# An antibody Fv against a firefly odorant-binding protein

The target is general odorant-binding protein 99a-like, from Photinus pyralis.

Target sequence: MKNFILLSVVFCTSSAFRFIVNPLYAKSWDAMLDVHREECILESGVNRIEATTSVLTMNLPEDPQFKCFAKCVFQKWGFYDPITNSIDVDKITNSVMGVQKSVVEECFQQYINEVNQCEKVFSVVTCAISKLQSSLI

Starting Fv, numbered sequentially along each chain: VH: EVQLQQSGTVLARPGASVKMSCKASGYTDDIYEMHWVKQRPGQGLEWIGTIFMDKGIISYNQKFKGKAKLTAVTSASTAYMEVSSLTNEDSAVYYCTRDSFRDFPGMQYWGQGTSVTVSS VL: DVLMTQTPLSLPVSLGDQASISCRSSQSVRLGGLFYLLEWYLQKPGQSPKLLIYKASNRYSGVPDRFSGSGSGTDFTLKISRVEAEDLGVYYCFQGLEPSTFGGGTKLEIK

Predicted starting complex, target first:
């Protein structure tokens, strides 16, 4: 019993955030990535398979390169300003299908003190998607 | 290339049910969606619903909720539609059509259609 | 639900004419801040529908350049610069939001 529990914990904590959302939302979010995907792959060094499949499948990896990929696209979209360490909530809610202003504000405030900007953006993203997730999982 | 092969013509009586199939061959991706479309003789196209094969999520046209039931066997690359409590209004050609995985390129692949005739 | 209204219902033409088909939606069919999820299909007699245009203005592979799609907001147009015999059939617009809907169709036929 003890060995199976340890093995299960290792496999569960080493993979990715898995979400179930409206598939139209996931497809629209992936289409948004396409505008800056190549530029942000080069900037972050993220694995190309992760950058091309993660949002469509809603399996978001937790490696540092993917987190910095997320920050890069948020910056290119004008959602995140690394100089002021701030987000444009109105631009996010007007551009990103399915996302509510209160959720974005709440998630950003939760990670306001995170000093690693890649970690901050990724944590805000996963927080917001978690609050949107269907209860059917 | 993706090809969609639909099951054959159905002659049915009122009150019965029919279950038809749509088998995809060629390039198979685990992340895709299958639409079902109705066309009565001499009439236009009518969207019935969509099954999202990755997670099994289904979206129905409200008109067809309870009338049509979409299912799939992903390992066999096959989608199914069951139409229940048949009436003359259900006499139609039913198409399956597959939307491509990425870039919203539209419904590129269409089955040949399954003709259903409900006779009194 | 988004209502898709096509006009005209029937469009008689001579071969070589320019043809124009209108599709109007009851509300925006823009996908987020990206593009219009608006498509055009042609169904020839006895055949399955075929994709012509996606994202309002992009021609699908193999579609002749005499076909063009345009529009924004709720008003969309399919134009055929020089109608050929192979273009005859019924044209449908389609919006791919949830729930998806087809327009009522426009029959392109010889005058």
């Amino acid at each position: 019993m003890k060995n199976f529990i340890l093995l299960s914990v290792v496999f569960c904590t080493s993979s990715a955030f898995r979400f179930i959302v409206n598939p139209l939302y996931a497809k629209s979010w992936d289409a948004m990535l396409d505008v800056h995907r190549e530029e942000c792959i080069l900037e972050s060094g993220v694995n190309r398979i992760e950058a091309t499949t993660s949002v469509l499948t809603m399996n978001l990896p937790e490696d540092p390169q993917f987190k910095c990929f997320a920050k890069c696209v948020f910056q290119k979209w004008g959602f995140y300003d690394p100089i002021t360490n701030s987000i444009d909530v109105d631009k996010i809610t007007n551009s990103v299908m399915g996302v509510q202003k209160s959720v974005v504000e709440e998630c950003f405030q939760q990670y306001i003190n995170e000093v690693n900007q890649c970690e901050k953006v990724f944590s805000v993203v996963t927080c917001a998607i978690s609050k949107l997730q269907s209860s059917l999982i | 290339e993706v090809q969609l092969q639909q099951s054959g013509t159905v002659l049915a009586r009122p009150g019965a049910s029919v279950k038809m199939s749509c088998k995809a061959s060629g390039y198979t991706d685990d992340i895709y969606e299958m639409h079902w479309v109705k066309q009565r003789p001499g009439q236009g196209l009518e969207w019935i619903g969509t099954i999202f094969m990755d997670k099994g999520i289904i979206s129905y046209n409200q008109k067809f909720k309870g009338k049509a039931k979409l299912t799939a066997v992903t390992s066999a690359s096959t989608a199914y539609m069951e139409v229940s409590s048949l009436t003359n209004e259900d006499s139609a050609v039913y198409y399956c059509t597959r939307d491509s995985f990425r870039d919203f390129p539209g419904m590129q692949y269409w089955g040949q259609g399954t003709s259903v005739t409900v006779s009194s | 639900d988004v209502l898709m209204t096509q006009t005209p219902l029937s469009l008689p033409v001579s071969l070589g004419d320019q043809a124009s088909i209108s599709c109007r939606s009851s509300q925006s069919v823009r996908l987020g801040g990206l593009f219009y999820l608006l498509e055009w299909y042609l169904q020839k007699p006895g055949q399955s529908p075929k994709l012509l245009i996606y994202k309002a203005s992009n021609r699908y592979s193999g579609v002749p350049d005499r076909f063009s799609g345009s529009g924004s907001g709720t008003d969309f147009t399919l134009k055929i610069s020089r109608v050929e015999a192979e273009d005859l059939g019924v044209y449908y617009c389609f919006q791919g939001l949830e729930p998806s809907t087809f327009g009522g169709g426009t029959k392109l036929e010889i005058k």

Every structure described here, and every gain, loss or tie in binding, is a computational estimate rather than a measurement.

## CDR-L1 and CDR-H3 against the target's helices

The first design makes VL p.Gly32Met in the starting Fv, our initial baseline, and is predicted to be the stronger binder. Glycine has no side chain, and at this CDR-L1 position it only grazes target Ser95. Methionine packs against both Ser95 and Met97 of the target, so its flexible, nonpolar chain probably covers surface that was going unused. Elsewhere, VH Ile31 gains packing on target Leu56. This design becomes the baseline.

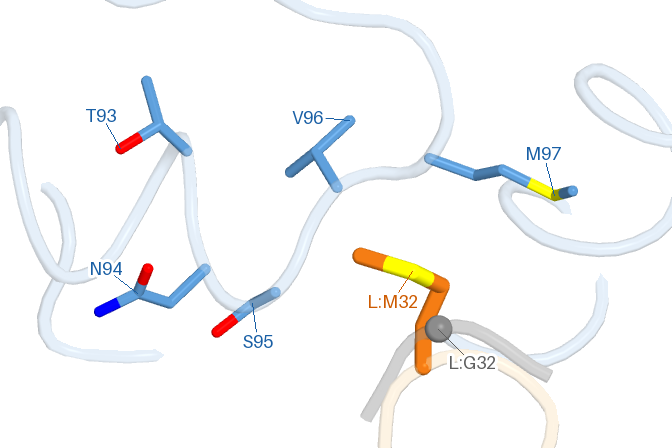
VL p.Gly32Met beside target Ser95 and Met97, with the old side chain in gray, the new one in orange and target residues in blue. Only one of the repeated predictions is pictured each time, with dashes for its possible hydrogen bonds; the text goes by what most predictions agree on, which may be fewer bonds.

In CDR-H3, VH p.Asp103Leu is expected to make the binder inferior to the baseline. The aspartate lies near the like charge of target Asp34, and leucine trades that pairing for packing on target Lys27 and Ala31. However, the pose shifts. Although backbone hydrogen bonds to target Lys27 appear, VH Phe104 loses target Leu24 and Lys27, and VH Ile31 loses target Leu56. Relieving a local repulsion seems to cost more than it returns, so aspartate stays.

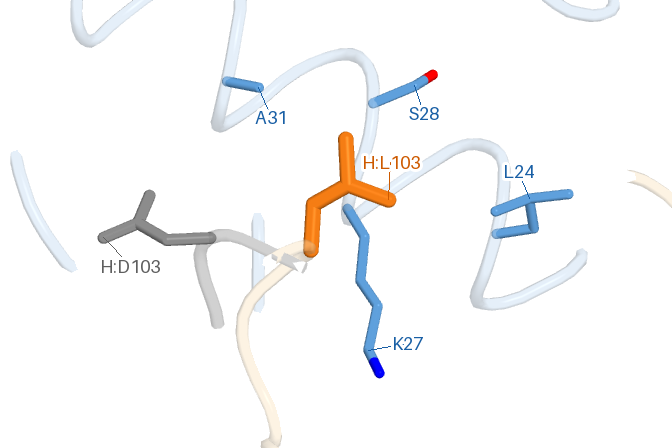
VH p.Asp103Leu near target Lys27 and Ala31, with the old binder laid onto the new pose.

Once VL p.Phe35Trp is made in CDR-L1, the binder is predicted to grip the target more loosely than the baseline does. Both rings rest on target Ala31, so the larger one finds no new partner, while VL Met32 adds a contact with target Asn94. These contacts do not explain the loss. Phenylalanine is retained.

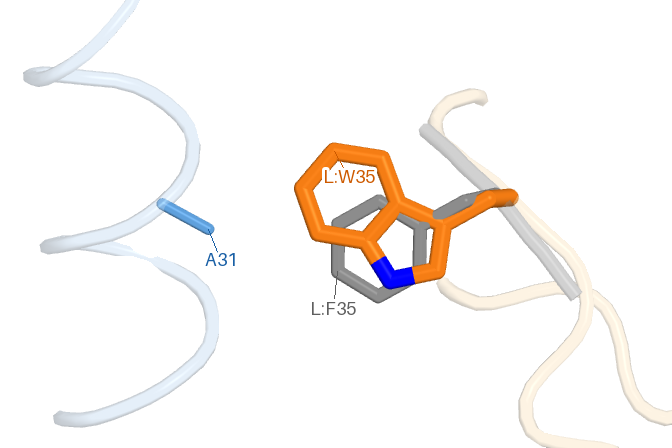
VL p.Phe35Trp next to target Ala31.

## The VH loops around target Leu56 and Thr57

After VH p.Ile31Lys, the modelled interface is far less stable. In the baseline, this CDR-H1 isoleucine packs against target Leu56 and Thr57, whereas lysine merely brushes Thr57. The likely cost is the exchange of a branched, nonpolar side chain for one whose charged tip prefers water. New backbone hydrogen bonds from VH Ser100 and VH Asp103 to target Lys27 do not make up for it, and the change is dropped.

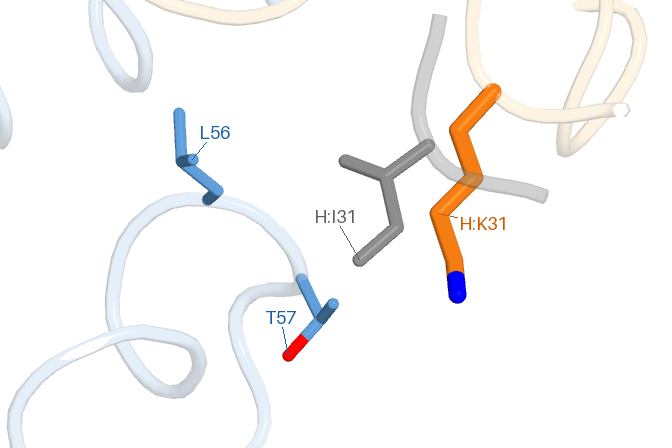
VH p.Ile31Lys beside target Leu56 and Thr57.

The VH p.Lys55Tyr design loses predicted affinity. In CDR-H2, the lysine makes only glancing contact with target Phe19, Ile20, Thr57 and Asn59. Tyrosine lies against target Arg18, Thr57 and Met58 and hydrogen-bonds to the backbone of Thr57. The contacts look richer and leave the result unexplained, a reminder that touching more of the target does not guarantee a better design. Lysine stays.

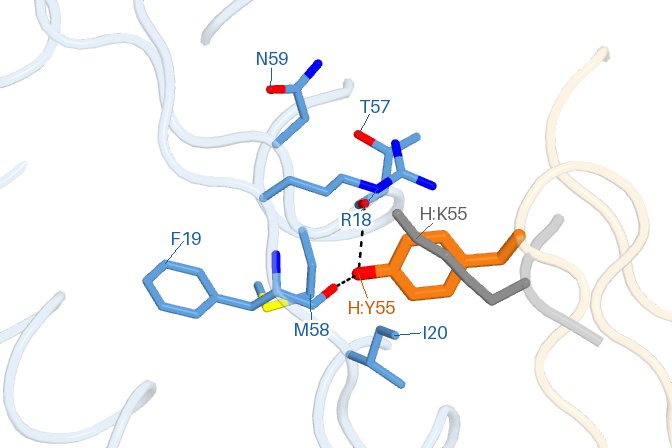
VH p.Lys55Tyr among target Arg18, Phe19, Ile20, Thr57, Met58 and Asn59.

Built from the same baseline, the VH p.Phe101Asn design is computed to be a much weaker binder. The CDR-H3 phenylalanine sits against target Leu56. With asparagine, the Fv cannot be placed reliably on the target, so there are no new contacts to read. A reasonable inference is that this site needs more nonpolar surface than a short amide offers. The baseline stands.

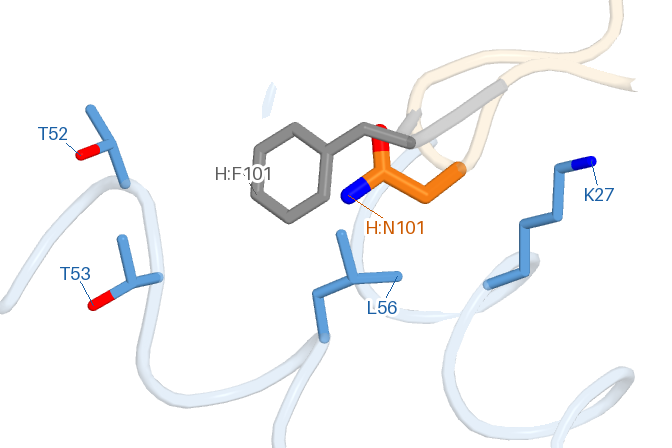
VH p.Phe101Asn with target Lys27, Thr52, Thr53 and Leu56.

At the same position, VH p.Phe101Met makes the binder superior to the baseline in predicted binding. Methionine keeps the contact with target Leu56 and also reaches target Pro23 and Lys27. It is nonpolar like phenylalanine, but can probably bend into a space that a rigid ring fits less well. The gain comes despite the loss of a salt bridge between VH Asp99 and target Lys27. The baseline now carries both VH Met101 and VL Met32.

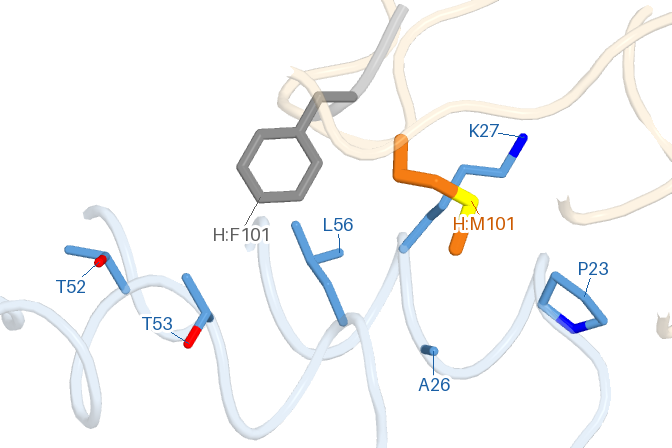
VH p.Phe101Met among target Pro23, Lys27 and Leu56.

## The surface around target Pro23 and Leu24

With VL p.Leu31Met in place, the binder is expected to hold the target less tightly. The CDR-L1 leucine packs against target Ser28 and Met97; methionine keeps the latter but exchanges Ser28 for target Leu24. Both side chains are nonpolar, so the difference may lie in shape, with branched leucine fitting better beside Ser28. The change is not kept.

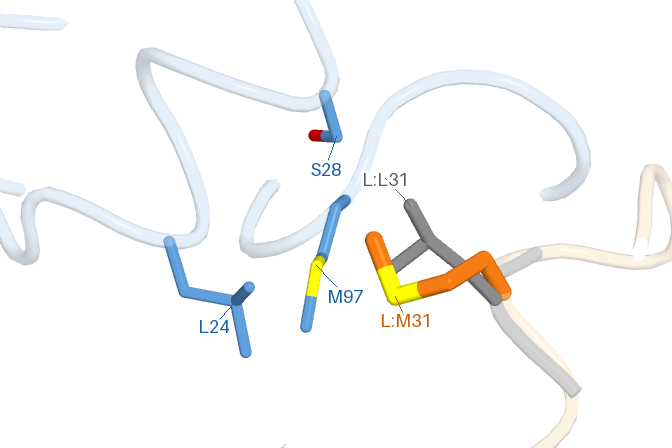
VL p.Leu31Met beside target Leu24, Ser28 and Met97.

The modelled interface after VL p.Leu97Met is plausibly as stable as before. Leucine and methionine alike only skim target Leu24 from this CDR-L3 position, so there appears to be little packing to win or lose between them. The baseline keeps its leucine.

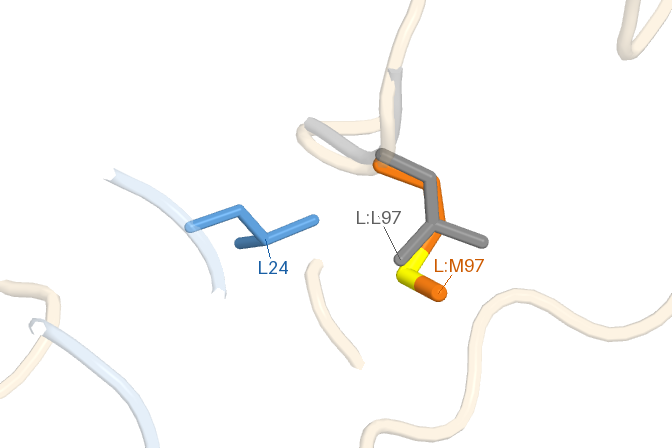
VL p.Leu97Met near target Leu24.

The design combining VL p.Leu31Phe, VL p.Leu97Pro and VL p.Glu98Leu suffers a large loss of predicted affinity. VL Phe31 keeps target Ser28 but trades target Met97 for Leu24, which VL Pro97 only grazes, as leucine does. VL Leu98 also meets target Leu24, giving up the glutamate's hydrogen bond to target Asn22. Across the interface, CDR-H3 gains backbone hydrogen bonds to target Lys27, yet VH Met101 loses target Pro23 and Lys27, and VH Phe104 loses target Leu24. The missing polar contact, a loop constrained by proline or the disturbed packing could each contribute, and this design cannot separate them. None of the changes is kept.

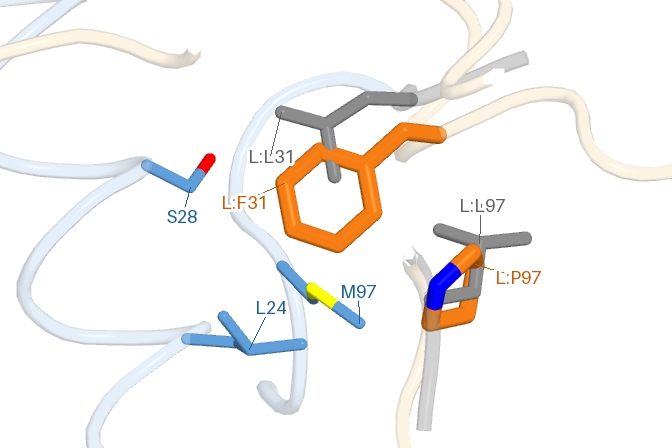
VL p.Leu31Phe and VL p.Leu97Pro with target Leu24, Ser28 and Met97.

The next design adds VH p.Glu33Tyr, VH p.Ile57Arg and VH p.Met101Val to the baseline, and is predicted to be by far the weaker binder. Beforehand, VH Glu33 forms a salt bridge with target Lys27, VH Ile57 covers target Ile20 and Pro23, and VH Met101 spans target Pro23, Lys27 and Leu56. Afterward, no dependable binding arrangement emerges. The changes remove a paired charge, put a charge at a nonpolar contact and shorten a well-packed side chain. Any of these could be harmful, and all are discarded.

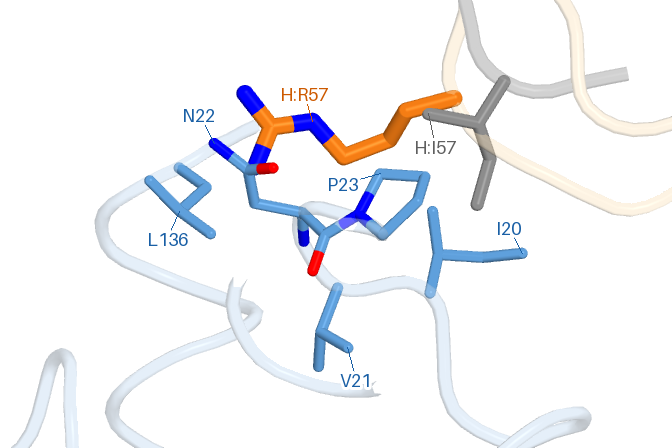
VH p.Ile57Arg near target Ile20 and Pro23, with the variant laid onto the earlier design's pose.

## CDR-H1 and the VL loops

Together, VH p.Asp30Thr, VH p.Ile31Leu and VL p.Glu98Asp are expected to make the binder superior to the baseline. VH position 30 has no lasting target contact before or after. VH Ile31, which in this baseline packs against target Thr53 and Leu56, gives way to a leucine resting on Leu56 alone. VL Asp98 preserves the hydrogen bond to target Asn22 with a shorter side chain, and VH Lys55 gains packing on target Thr57. Both contacting positions keep their chemistry, which suggests a refinement of fit, though no single change can take the credit. All three pass into the baseline.

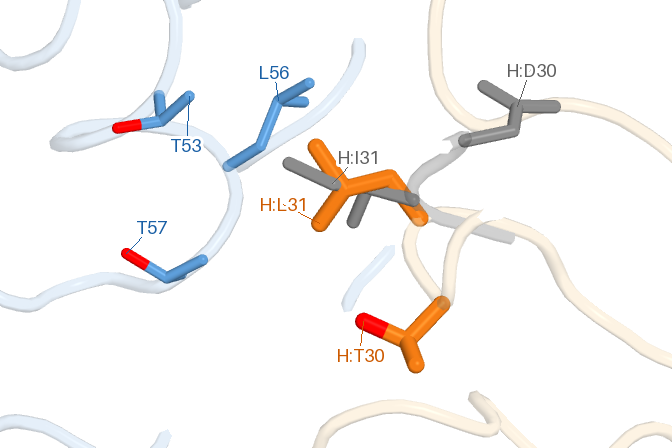
VH p.Ile31Leu and VH p.Asp30Thr with target Thr53, Leu56 and Thr57.

Once VL p.Tyr36Ser is made, the predicted grip is about as tight as the baseline's. Neither residue engages the target steadily from this CDR-L1 position, which probably explains why a large ring can go with so little effect. The baseline retains tyrosine.

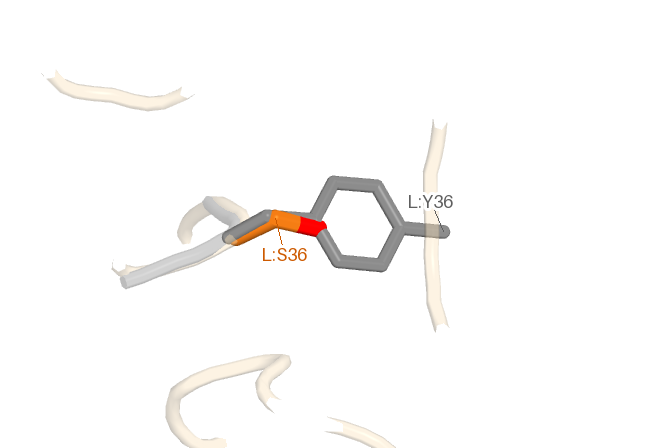
VL p.Tyr36Ser, with no target residue close enough to be drawn.

## Nonpolar contacts from target Pro23 to Met97

After VH p.Ile57Val, the computed interface is about as stable as before. Valine, shorter by one carbon, stays on target Pro23 but no longer packs against target Ile20. Its CDR-H2 neighbour VH Lys55 picks up that contact, which may offset the loss. Isoleucine is carried forward.

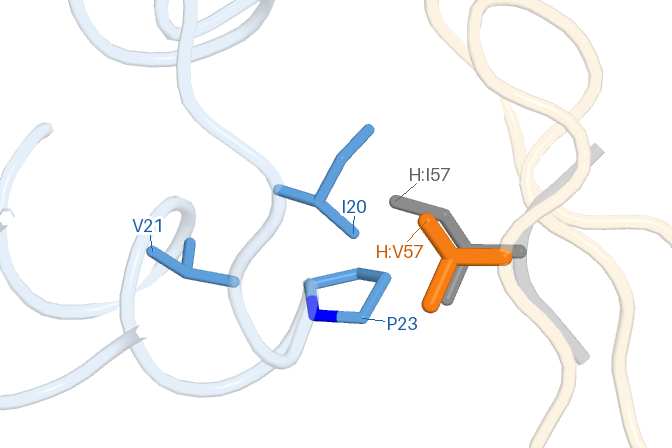
VH p.Ile57Val beside target Ile20, Val21 and Pro23.

Also in CDR-H2, VH p.Phe52Trp lowers the predicted affinity. Phenylalanine lies against target Pro23, a common pairing of an aromatic face with a proline ring. Tryptophan keeps this contact and extends to target Leu56, so lost contacts do not account for the result. Its bulk may be awkward near a residue that other VH side chains already cover. Phenylalanine stays.

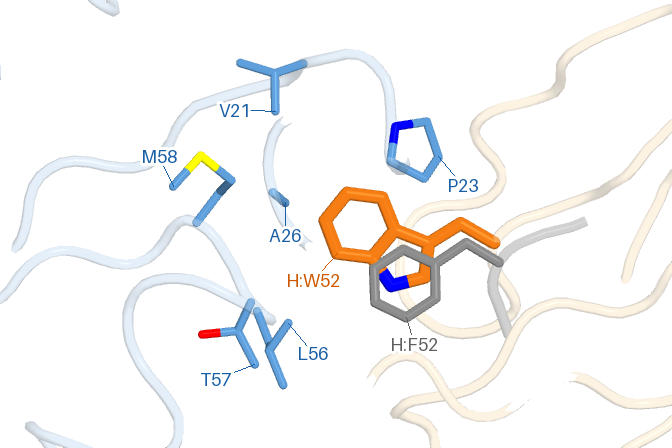
VH p.Phe52Trp with target Pro23 and Leu56.

Built from the baseline with VH p.Met101Trp, VL p.Met32Phe and VL p.Leu97Phe, the next design is modelled as a much weaker binder. The VL rings add packing: VL Phe32 keeps target Ser95 and Met97 and gains target Met32 and Val96, while VL Phe97 settles on target Met97 in place of a faint contact with target Leu24. On the other side, VH Trp101 keeps target Leu56 but loses target Pro23 and Lys27. VH Leu31 also leaves target Leu56, and VH Lys55 loses its packing on target Thr57 and its hydrogen bond to target Asn59. The added bulk may favor VL contacts at the expense of VH, although the blame cannot be assigned to one change. The baseline stands.

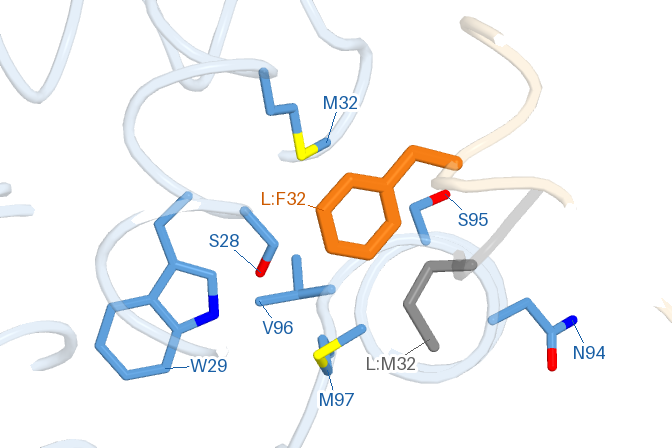
VL p.Met32Phe among target Met32, Ser95, Val96 and Met97.

## The whole interface

The best design carries VH p.Asp30Thr, VH p.Ile31Leu, VH p.Phe101Met, VL p.Gly32Met and VL p.Glu98Asp. It is predicted to bind far better than the starting Fv, and its interface is modelled with confidence.

Final sequences: VH: EVQLQQSGTVLARPGASVKMSCKASGYTDTLYEMHWVKQRPGQGLEWIGTIFMDKGIISYNQKFKGKAKLTAVTSASTAYMEVSSLTNEDSAVYYCTRDSMRDFPGMQYWGQGTSVTVSS VL: DVLMTQTPLSLPVSLGDQASISCRSSQSVRLMGLFYLLEWYLQKPGQSPKLLIYKASNRYSGVPDRFSGSGSGTDFTLKISRVEAEDLGVYYCFQGLDPSTFGGGTKLEIK

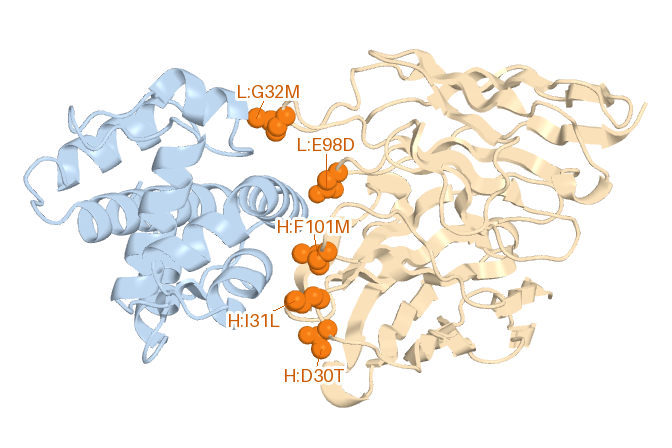
The whole final complex, with the target in pale blue, the binder in pale orange and the side chains that differ from the start as orange spheres.

The predictions favor nonpolar cover over target Pro23 and Leu56. VH 101 does best with methionine among the residues tried, VH 31 suits leucine or isoleucine, VH 52 prefers phenylalanine to tryptophan, and VH 57 accepts isoleucine or valine. VH Phe104, never varied, extends the packing across target Leu24, Lys27, Ser28 and Ala31. Around target Met97, the favored residues are leucine at VL 31 and methionine at VL 32.

Polar contacts accompany this packing in the best model. VH Glu33 pairs with target Lys27, VL Asp98 hydrogen-bonds to target Asn22, VH Lys55 bonds to target Asn59 and the Thr57 backbone, and VH Arg102 bonds to the backbone of target Thr52. These seem worth preserving, although only the lysine is tested on its own.

The predictions disfavor lysine at VH 31, asparagine at VH 101 and leucine at VH 103, even though the last removes a like-charge pairing. They also disfavor every design tried that introduces or enlarges an aromatic ring. What they favor is a side chain that reaches uncovered target surface while leaving the surrounding packing in place.